Researcher: The target is a cupin type-2 domain-containing protein: MIVKKVAEEPLYENPHGVEAVNLYSHPNAVIIRLTLKPGESLRRHETPTDVAFYVLEGKGVVLIGDEKKEVEKDTLIESPADIVHCWYNESNEILRVLVIKAPKPTKPSNFLEPRKQ

The starting minibinder is: SEYRRLARADLTKNRKQILFVLFAAPGDFIRVFAERGADAAIRDFAERQGFSAADVRSLARDLEGVGIPLARFVARLEEYSEEYHREYLGLDV

Folding the sequences together gives this model.
Amino acid sequence: MIVKKVAEEPLYENPHGVEAVNLYSHPNAVIIRLTLKPGESLRRHETPTDVAFYVLEGKGVVLIGDEKKEVEKDTLIESPADIVHCWYNESNEILRVLVIKAPKPTKPSNFLEPRKQ
Amino acid sequence: SEYRRLARADLTKNRKQILFVLFAAPGDFIRVFAERGADAAIRDFAERQGFSAADVRSLARDLEGVGIPLARFVARLEEYSEEYHREYLGLDV
């Protein structure tokens, strides 16, 4: 039995500047927990495999392709491979999202420029 | 390695983010630097990536403070980017 407590796992730096913890990394799947403080966001990017997001805590705005939706705790969002996506925490509370990549990517994600506002 | 030293450098949150954006997507910065020099590369990168030019210049000063002038950083940036992608393959978000 392999048990991981997220508090005991190392954080790693990333281009989004948000807290990220890798919980599972095997050929069949990668699982990452993201924590976005109020006002934080994930930059626009494309992942080369299918991704599922699951909201563990709080609420956030997710963009996938041209679609935008506010989602909350206990919500799963499917994000197909090679579709641009990003997240925003527009709330006053912590947003936590589980990122599930299946299978594990064999090439890097493609980071895009932010949309101009 | 230089990559590991840079990745672990004591930088502010904002400058760490800028650094890791450069690691993840270095190509335009390298190209503009070669074509138009440091100041043009900094302004172009800041505008395209949504950072202030002052913050990108501050990262360049921080790099110099740890012994890596901007010209050396750019000359090695493709190598740093390869190490980043190798280290975080499948784990980038």

Where do they meet?

Modeller: Binder helix 2 lies against the target's E13 to G17 loop, and helix 4 reaches target R43 and E113. The binder's tail, L89 to V93, runs among target Y12, I32, K101 and S109. Nothing here is measured in a lab: the structures are predicted, and each effect is judged by the model's score for the interface.

Researcher: Taking that binder as the parent sequence until a design beats it, what about Q to V at position 49 and Y to V at 88?

Modeller: Predicted binding is far weaker. Binder Q49 hydrogen-bonds to target R43, and Y88 rests against target Y12. Valine probably serves neither role, but the model cannot place this design reliably.

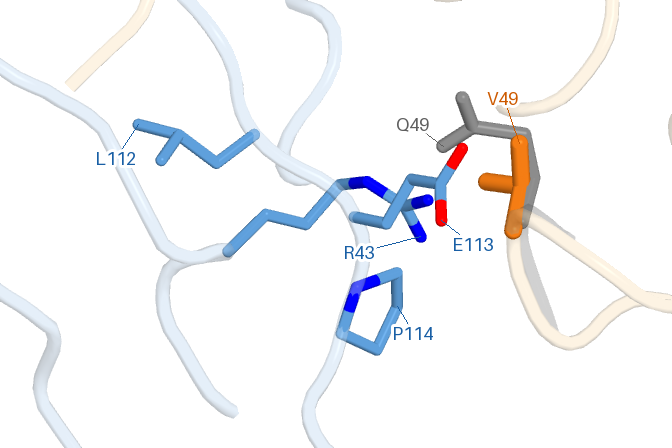
Q to V at position 49 on the parent's pose, with the old side chain gray, the new orange, and target R43, L112, E113 and P114 blue. Only one of the repeated predictions is pictured each time, with dashes for its possible hydrogen bonds; some don't hold up in repeat predictions, and the text doesn't count them.

Researcher: F to R at position 20, Y to F at 84 and D to Y at 92?

Modeller: This scores far below the parent sequence, with no dependable pose. The original rings both touch target P15, while binder D92 forms a salt bridge with target K101. Losing that charge is one plausible cause.

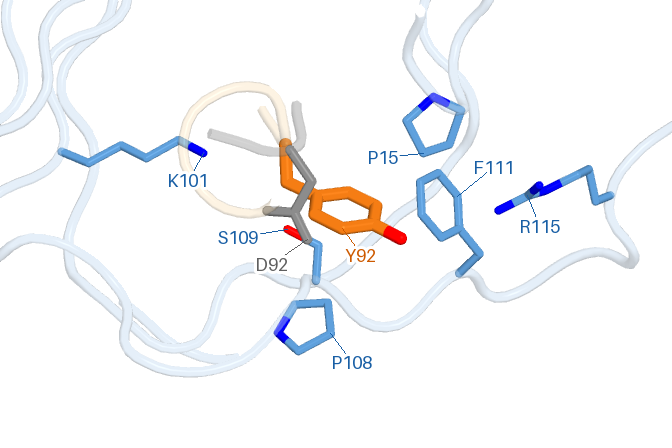
D to Y at position 92, near target K101, S109 and F111.

Researcher: R to K at position 48, L to A at 89 and L to F at 91?

Modeller: The design underperforms badly in silico. Lysine loses the salt bridge to target E113, and alanine gives up leucine's packing along target T106 to P108. Phenylalanine touches more of the target, without rescuing the combination.

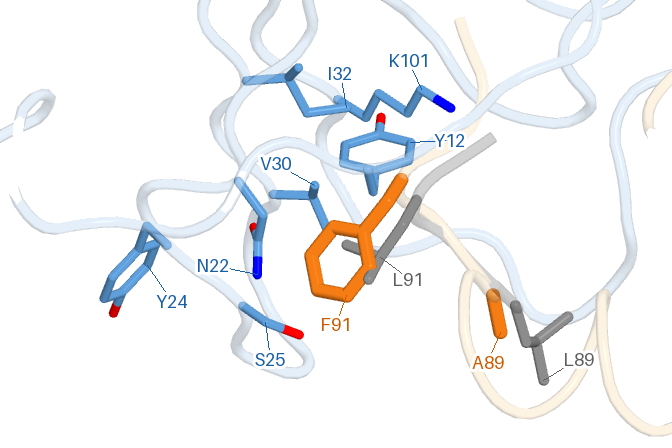
L to F at position 91 and L to A at 89, with target Y12, N22, V30 and I32.

Researcher: A to L at position 24, Q to Y at 49 and V to T at 93?

Modeller: By the model, it is far less likely to bind, and its placement is uncertain. Threonine may be too polar for valine's place against target I32 and L34; the larger residues might crowd target F111 and R43.

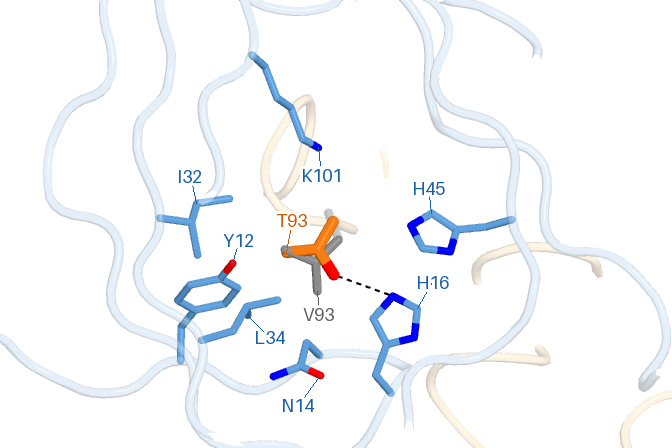
V to T at position 93, among target H16, I32 and L34.

Researcher: Q to K at position 49 and G to K at 90?

Modeller: It is far inferior by the score. The original residues hydrogen-bond to target R43 and K101, respectively. Lysines could repel both, though there is no trustworthy pose to check.

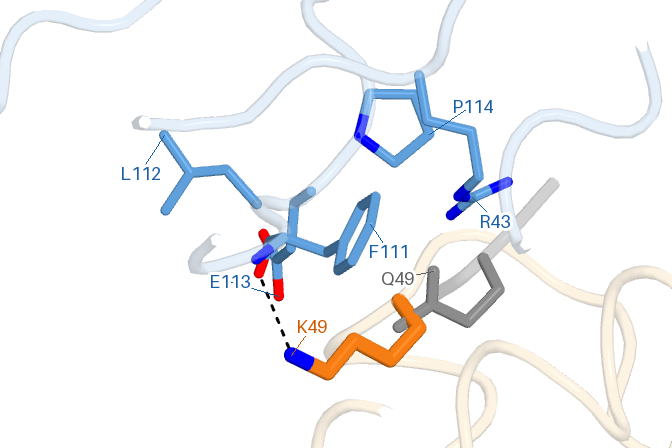
Q to K at position 49, near target R43 and E113.

Researcher: G to A at position 90 alone?

Modeller: Predicted binding is much weaker. Alanine touches target V30, but the backbone hydrogen bonds from binder 90 to target K101 and binder 91 to target Y12 disappear. Glycine probably permits a tail shape that even a methyl group disturbs.

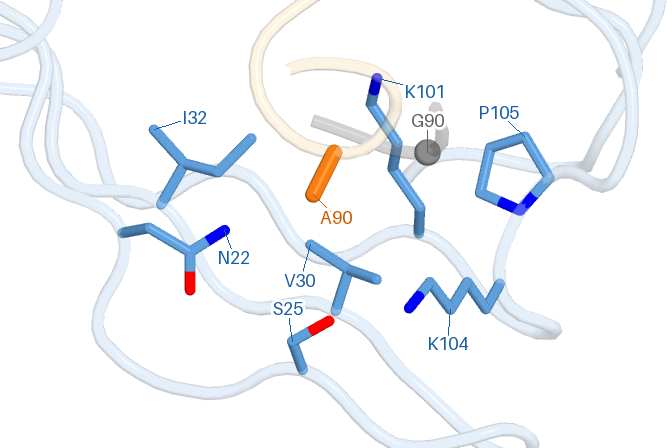
G to A at position 90, near target V30 and K101.

Researcher: V to L at position 21, G to P at 90 and V to I at 93?

Modeller: This underperforms in silico. Leucine adds contact with target F111, and isoleucine keeps target H16 and L34. However, the same two backbone bonds go, along with binder D92's salt bridge, perhaps because proline constrains the tail.

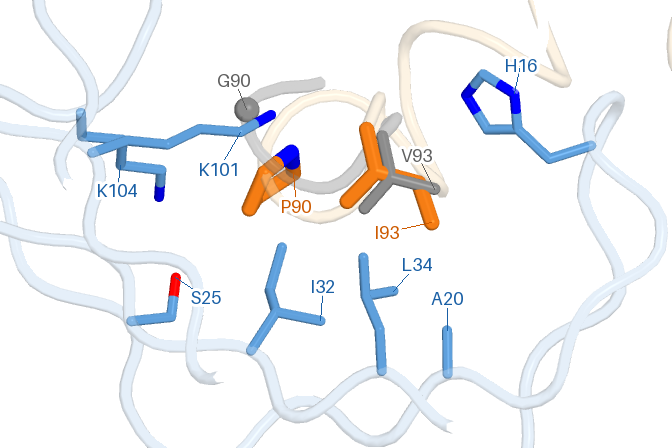
V to I at position 93 and G to P at 90, with target H16, L34 and K101.

Researcher: Y to F at position 3, F to Y at 20 and Y to F at 80?

Modeller: This scores above the parent sequence and replaces it. Binder Y20 keeps a ring against target E13 to P15, and L91 gains contact with target I32. Positions 3 and 80 make no steady target contact, and no single change can be credited.

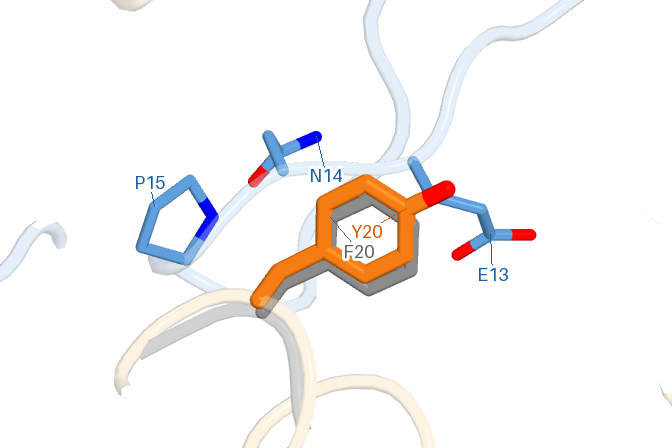
F to Y at position 20, beside target E13, N14 and P15.

Researcher: Y to E at position 84 and L to G at 91?

Modeller: The design is far inferior by the score and has no reliable pose. It removes side chains that pack against target P15 and against Y12, N22 and I32, probably sacrificing nonpolar contact.

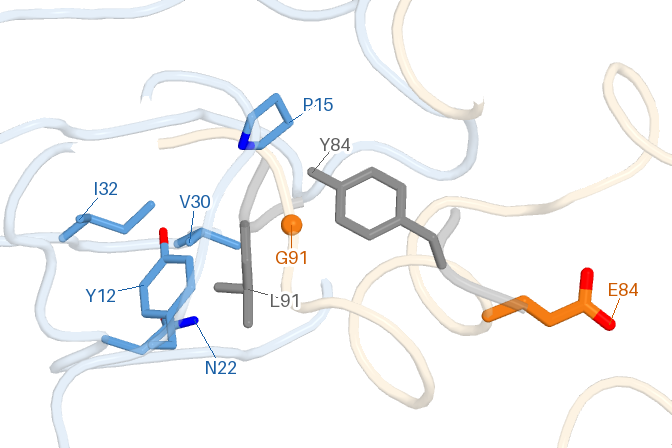
L to G at position 91 and Y to E at 84, with target Y12, P15 and I32.

Researcher: Y to L at position 20, D to H at 28 and Y to E at 84?

Modeller: Predicted binding is far weaker. Leucine keeps the same neighbours, and histidine removes a like charge near target E113. But glutamate leaves target P15, and binder K13 loses its salt bridge to target E40. Aromatic rings may suit the proline's surroundings better.

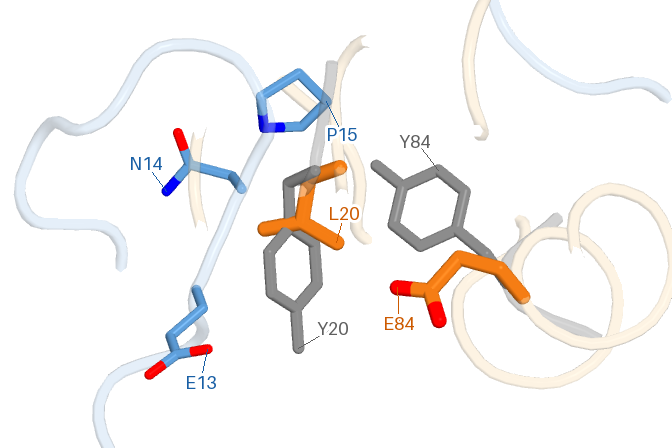
Y to L at position 20 and Y to E at 84, with target E13 to P15.

Researcher: R to L at position 48, G to L at 90 and V to T at 93?

Modeller: It scores far below the parent sequence. The new contacts are uncertain, but replacing glycine may again distort the tail, while the other changes could disturb contacts with target E113, I32 and L34.

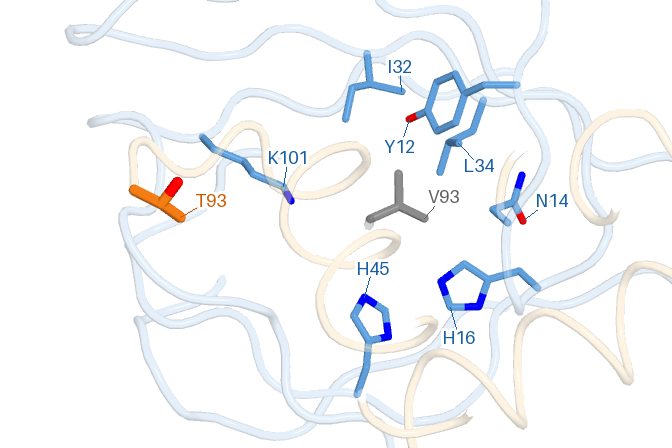
V to T at position 93 on the parent's pose, among target H16, I32 and L34.

Researcher: L to M at position 22 and A to E at 34?

Modeller: This outperforms in silico, so both carry forward. Neither position steadily touches the target, before or after. Binder D28 no longer sits near the like charge of target E113, but direct contacts do not explain the gain.

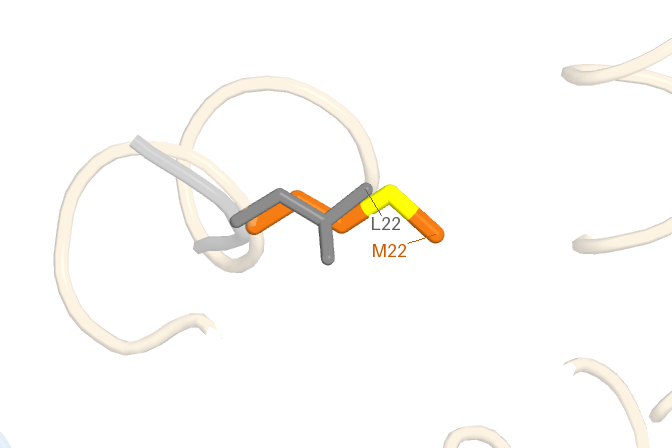
L to M at position 22, with no target residue close enough to draw.

Researcher: K to R at position 16, H to R at 85 and L to R at 89?

Modeller: By the model, it is less likely to bind. Binder R16 loses the salt bridge to target E13, R85 still meets target P108, and R89 keeps only target T106. Leucine may fit that loop better than a long, charged side chain.

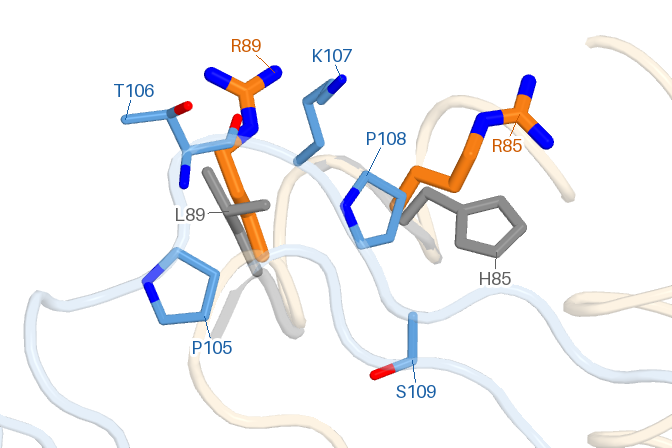
L to R at position 89 and H to R at 85, along target P105 to S109.

Researcher: Y to S at position 84?

Modeller: That underperforms by a wide margin in silico. Serine loses target P15, and the tail loses backbone bonds to target Y12 and S109. The ring may help position the tail.

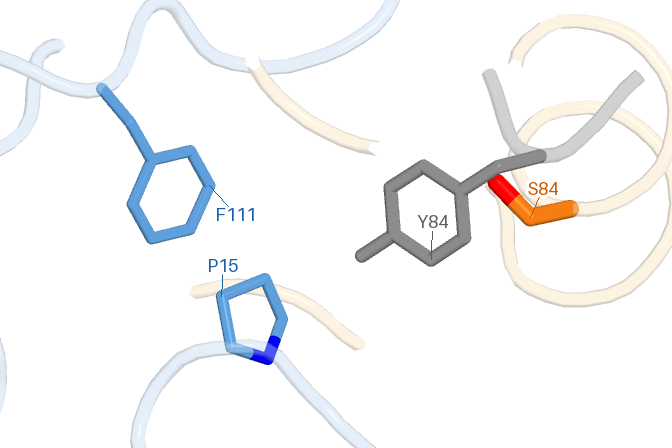
Y to S at position 84, with target P15 and F111.

Researcher: Q to M at position 17?

Modeller: Predicted binding is weaker. Glutamine hydrogen-bonds to the backbone of target P15 and H16. Methionine still lies against the loop but lacks the amide for those bonds, the likely cost.

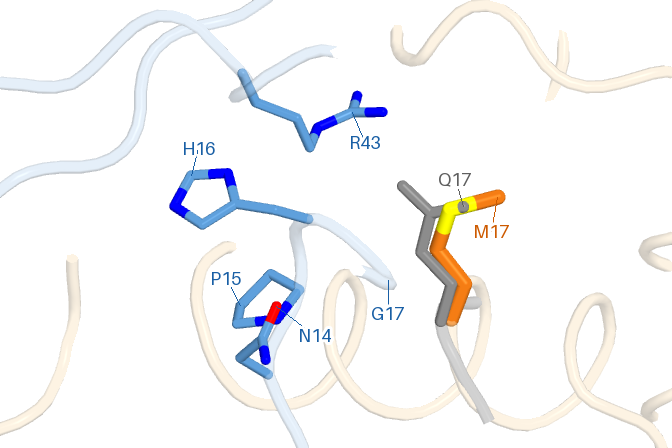
Q to M at position 17, beside target P15, H16 and G17.

Researcher: L to V at position 91?

Modeller: It is superior by the score and becomes the parent sequence. Valine keeps the backbone bond to target Y12 and packs against target V30 instead of Y12 and N22. Its compact, branched shape may suit the tail, although some contacts go, including binder Y84's with target P15.

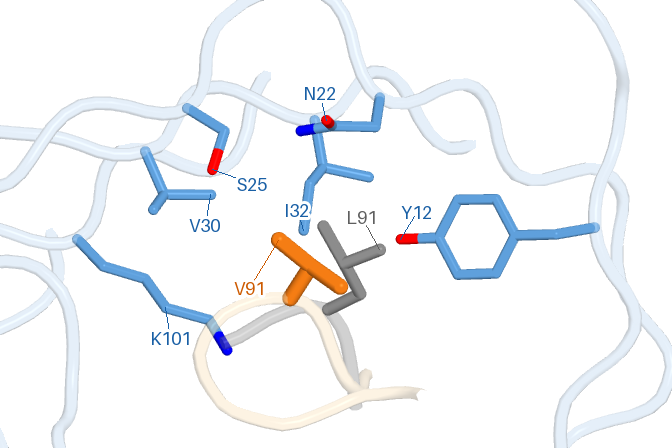
L to V at position 91, among target Y12, N22 and V30.

Researcher: A to Y at position 24, A to V at 25 and R to S at 48?

Modeller: This scores far below the parent sequence. Tyrosine adds contact with target S109, valine makes no steady contact, and serine only grazes target E113. Binder V91 also loses its bond to target Y12, so the added bulk may shift the binder.

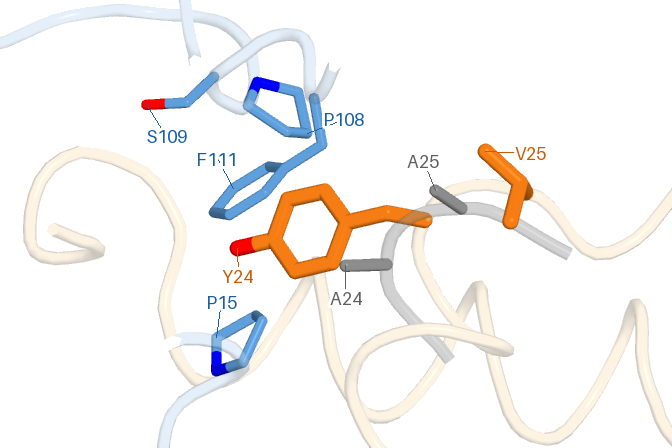
A to Y at position 24 and A to V at 25, with target P15, S109 and F111.

Researcher: G to Y at position 50 and V to R at 91?

Modeller: Predicted binding is weaker. Tyrosine gains packing with target P114 and a hydrogen bond to target R115's backbone, while arginine trades target V30 for N22. Losing either the loop glycine or valine's nonpolar fit could outweigh the gains.

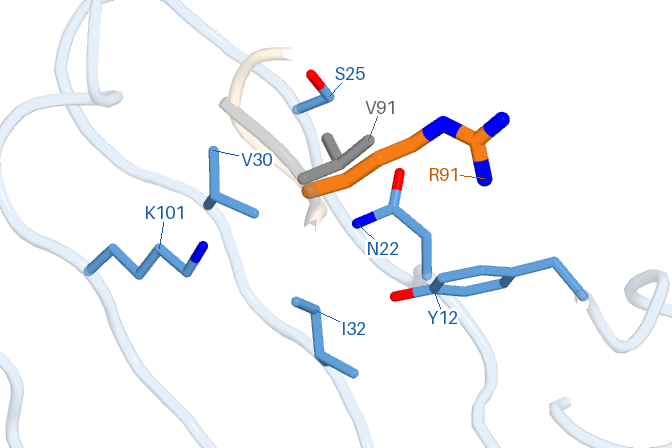
V to R at position 91, among target Y12, N22 and V30.

Researcher: Which design is best overall?

Modeller: The one carrying F3, Y20, M22, E34, F80 and V91. It scores far above the start, with a confidently predicted interface: SEFRRLARADLTKNRKQILYVMFAAPGDFIRVFEERGADAAIRDFAERQGFSAADVRSLARDLEGVGIPLARFVARLEEFSEEYHREYLGVDV

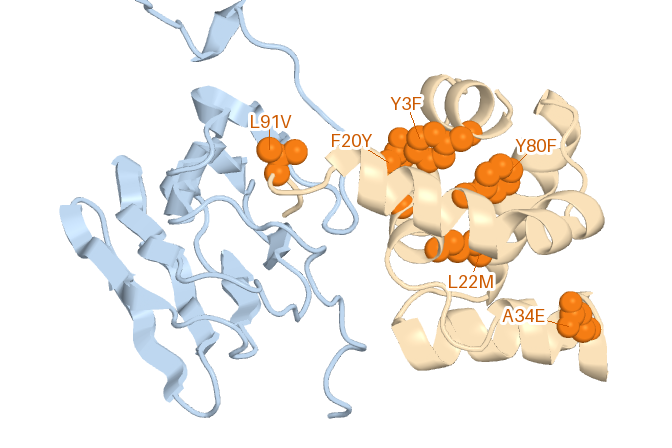
The final complex, target pale blue and binder pale orange, with side chains that differ from the start as orange spheres.

Researcher: What does this target want from a binder?

Modeller: The predictions favor a tail that hydrogen-bonds through its backbone to target Y12 and K101, with glycine at binder position 90 and compact valine at 91. They also favor glutamine's amide at 17 and tyrosine over serine at 84. Single changes support those choices.

Less directly, they favor nonpolar binder L89 and V93, acidic D92 facing target K101, rings at 20 and 88, a small residue at 24, Q49 bonding to target R43, and R48 against target E113. They argue against positive charges near target R43 and K101, and against gaining side-chain contacts at the expense of the tail's backbone bonds.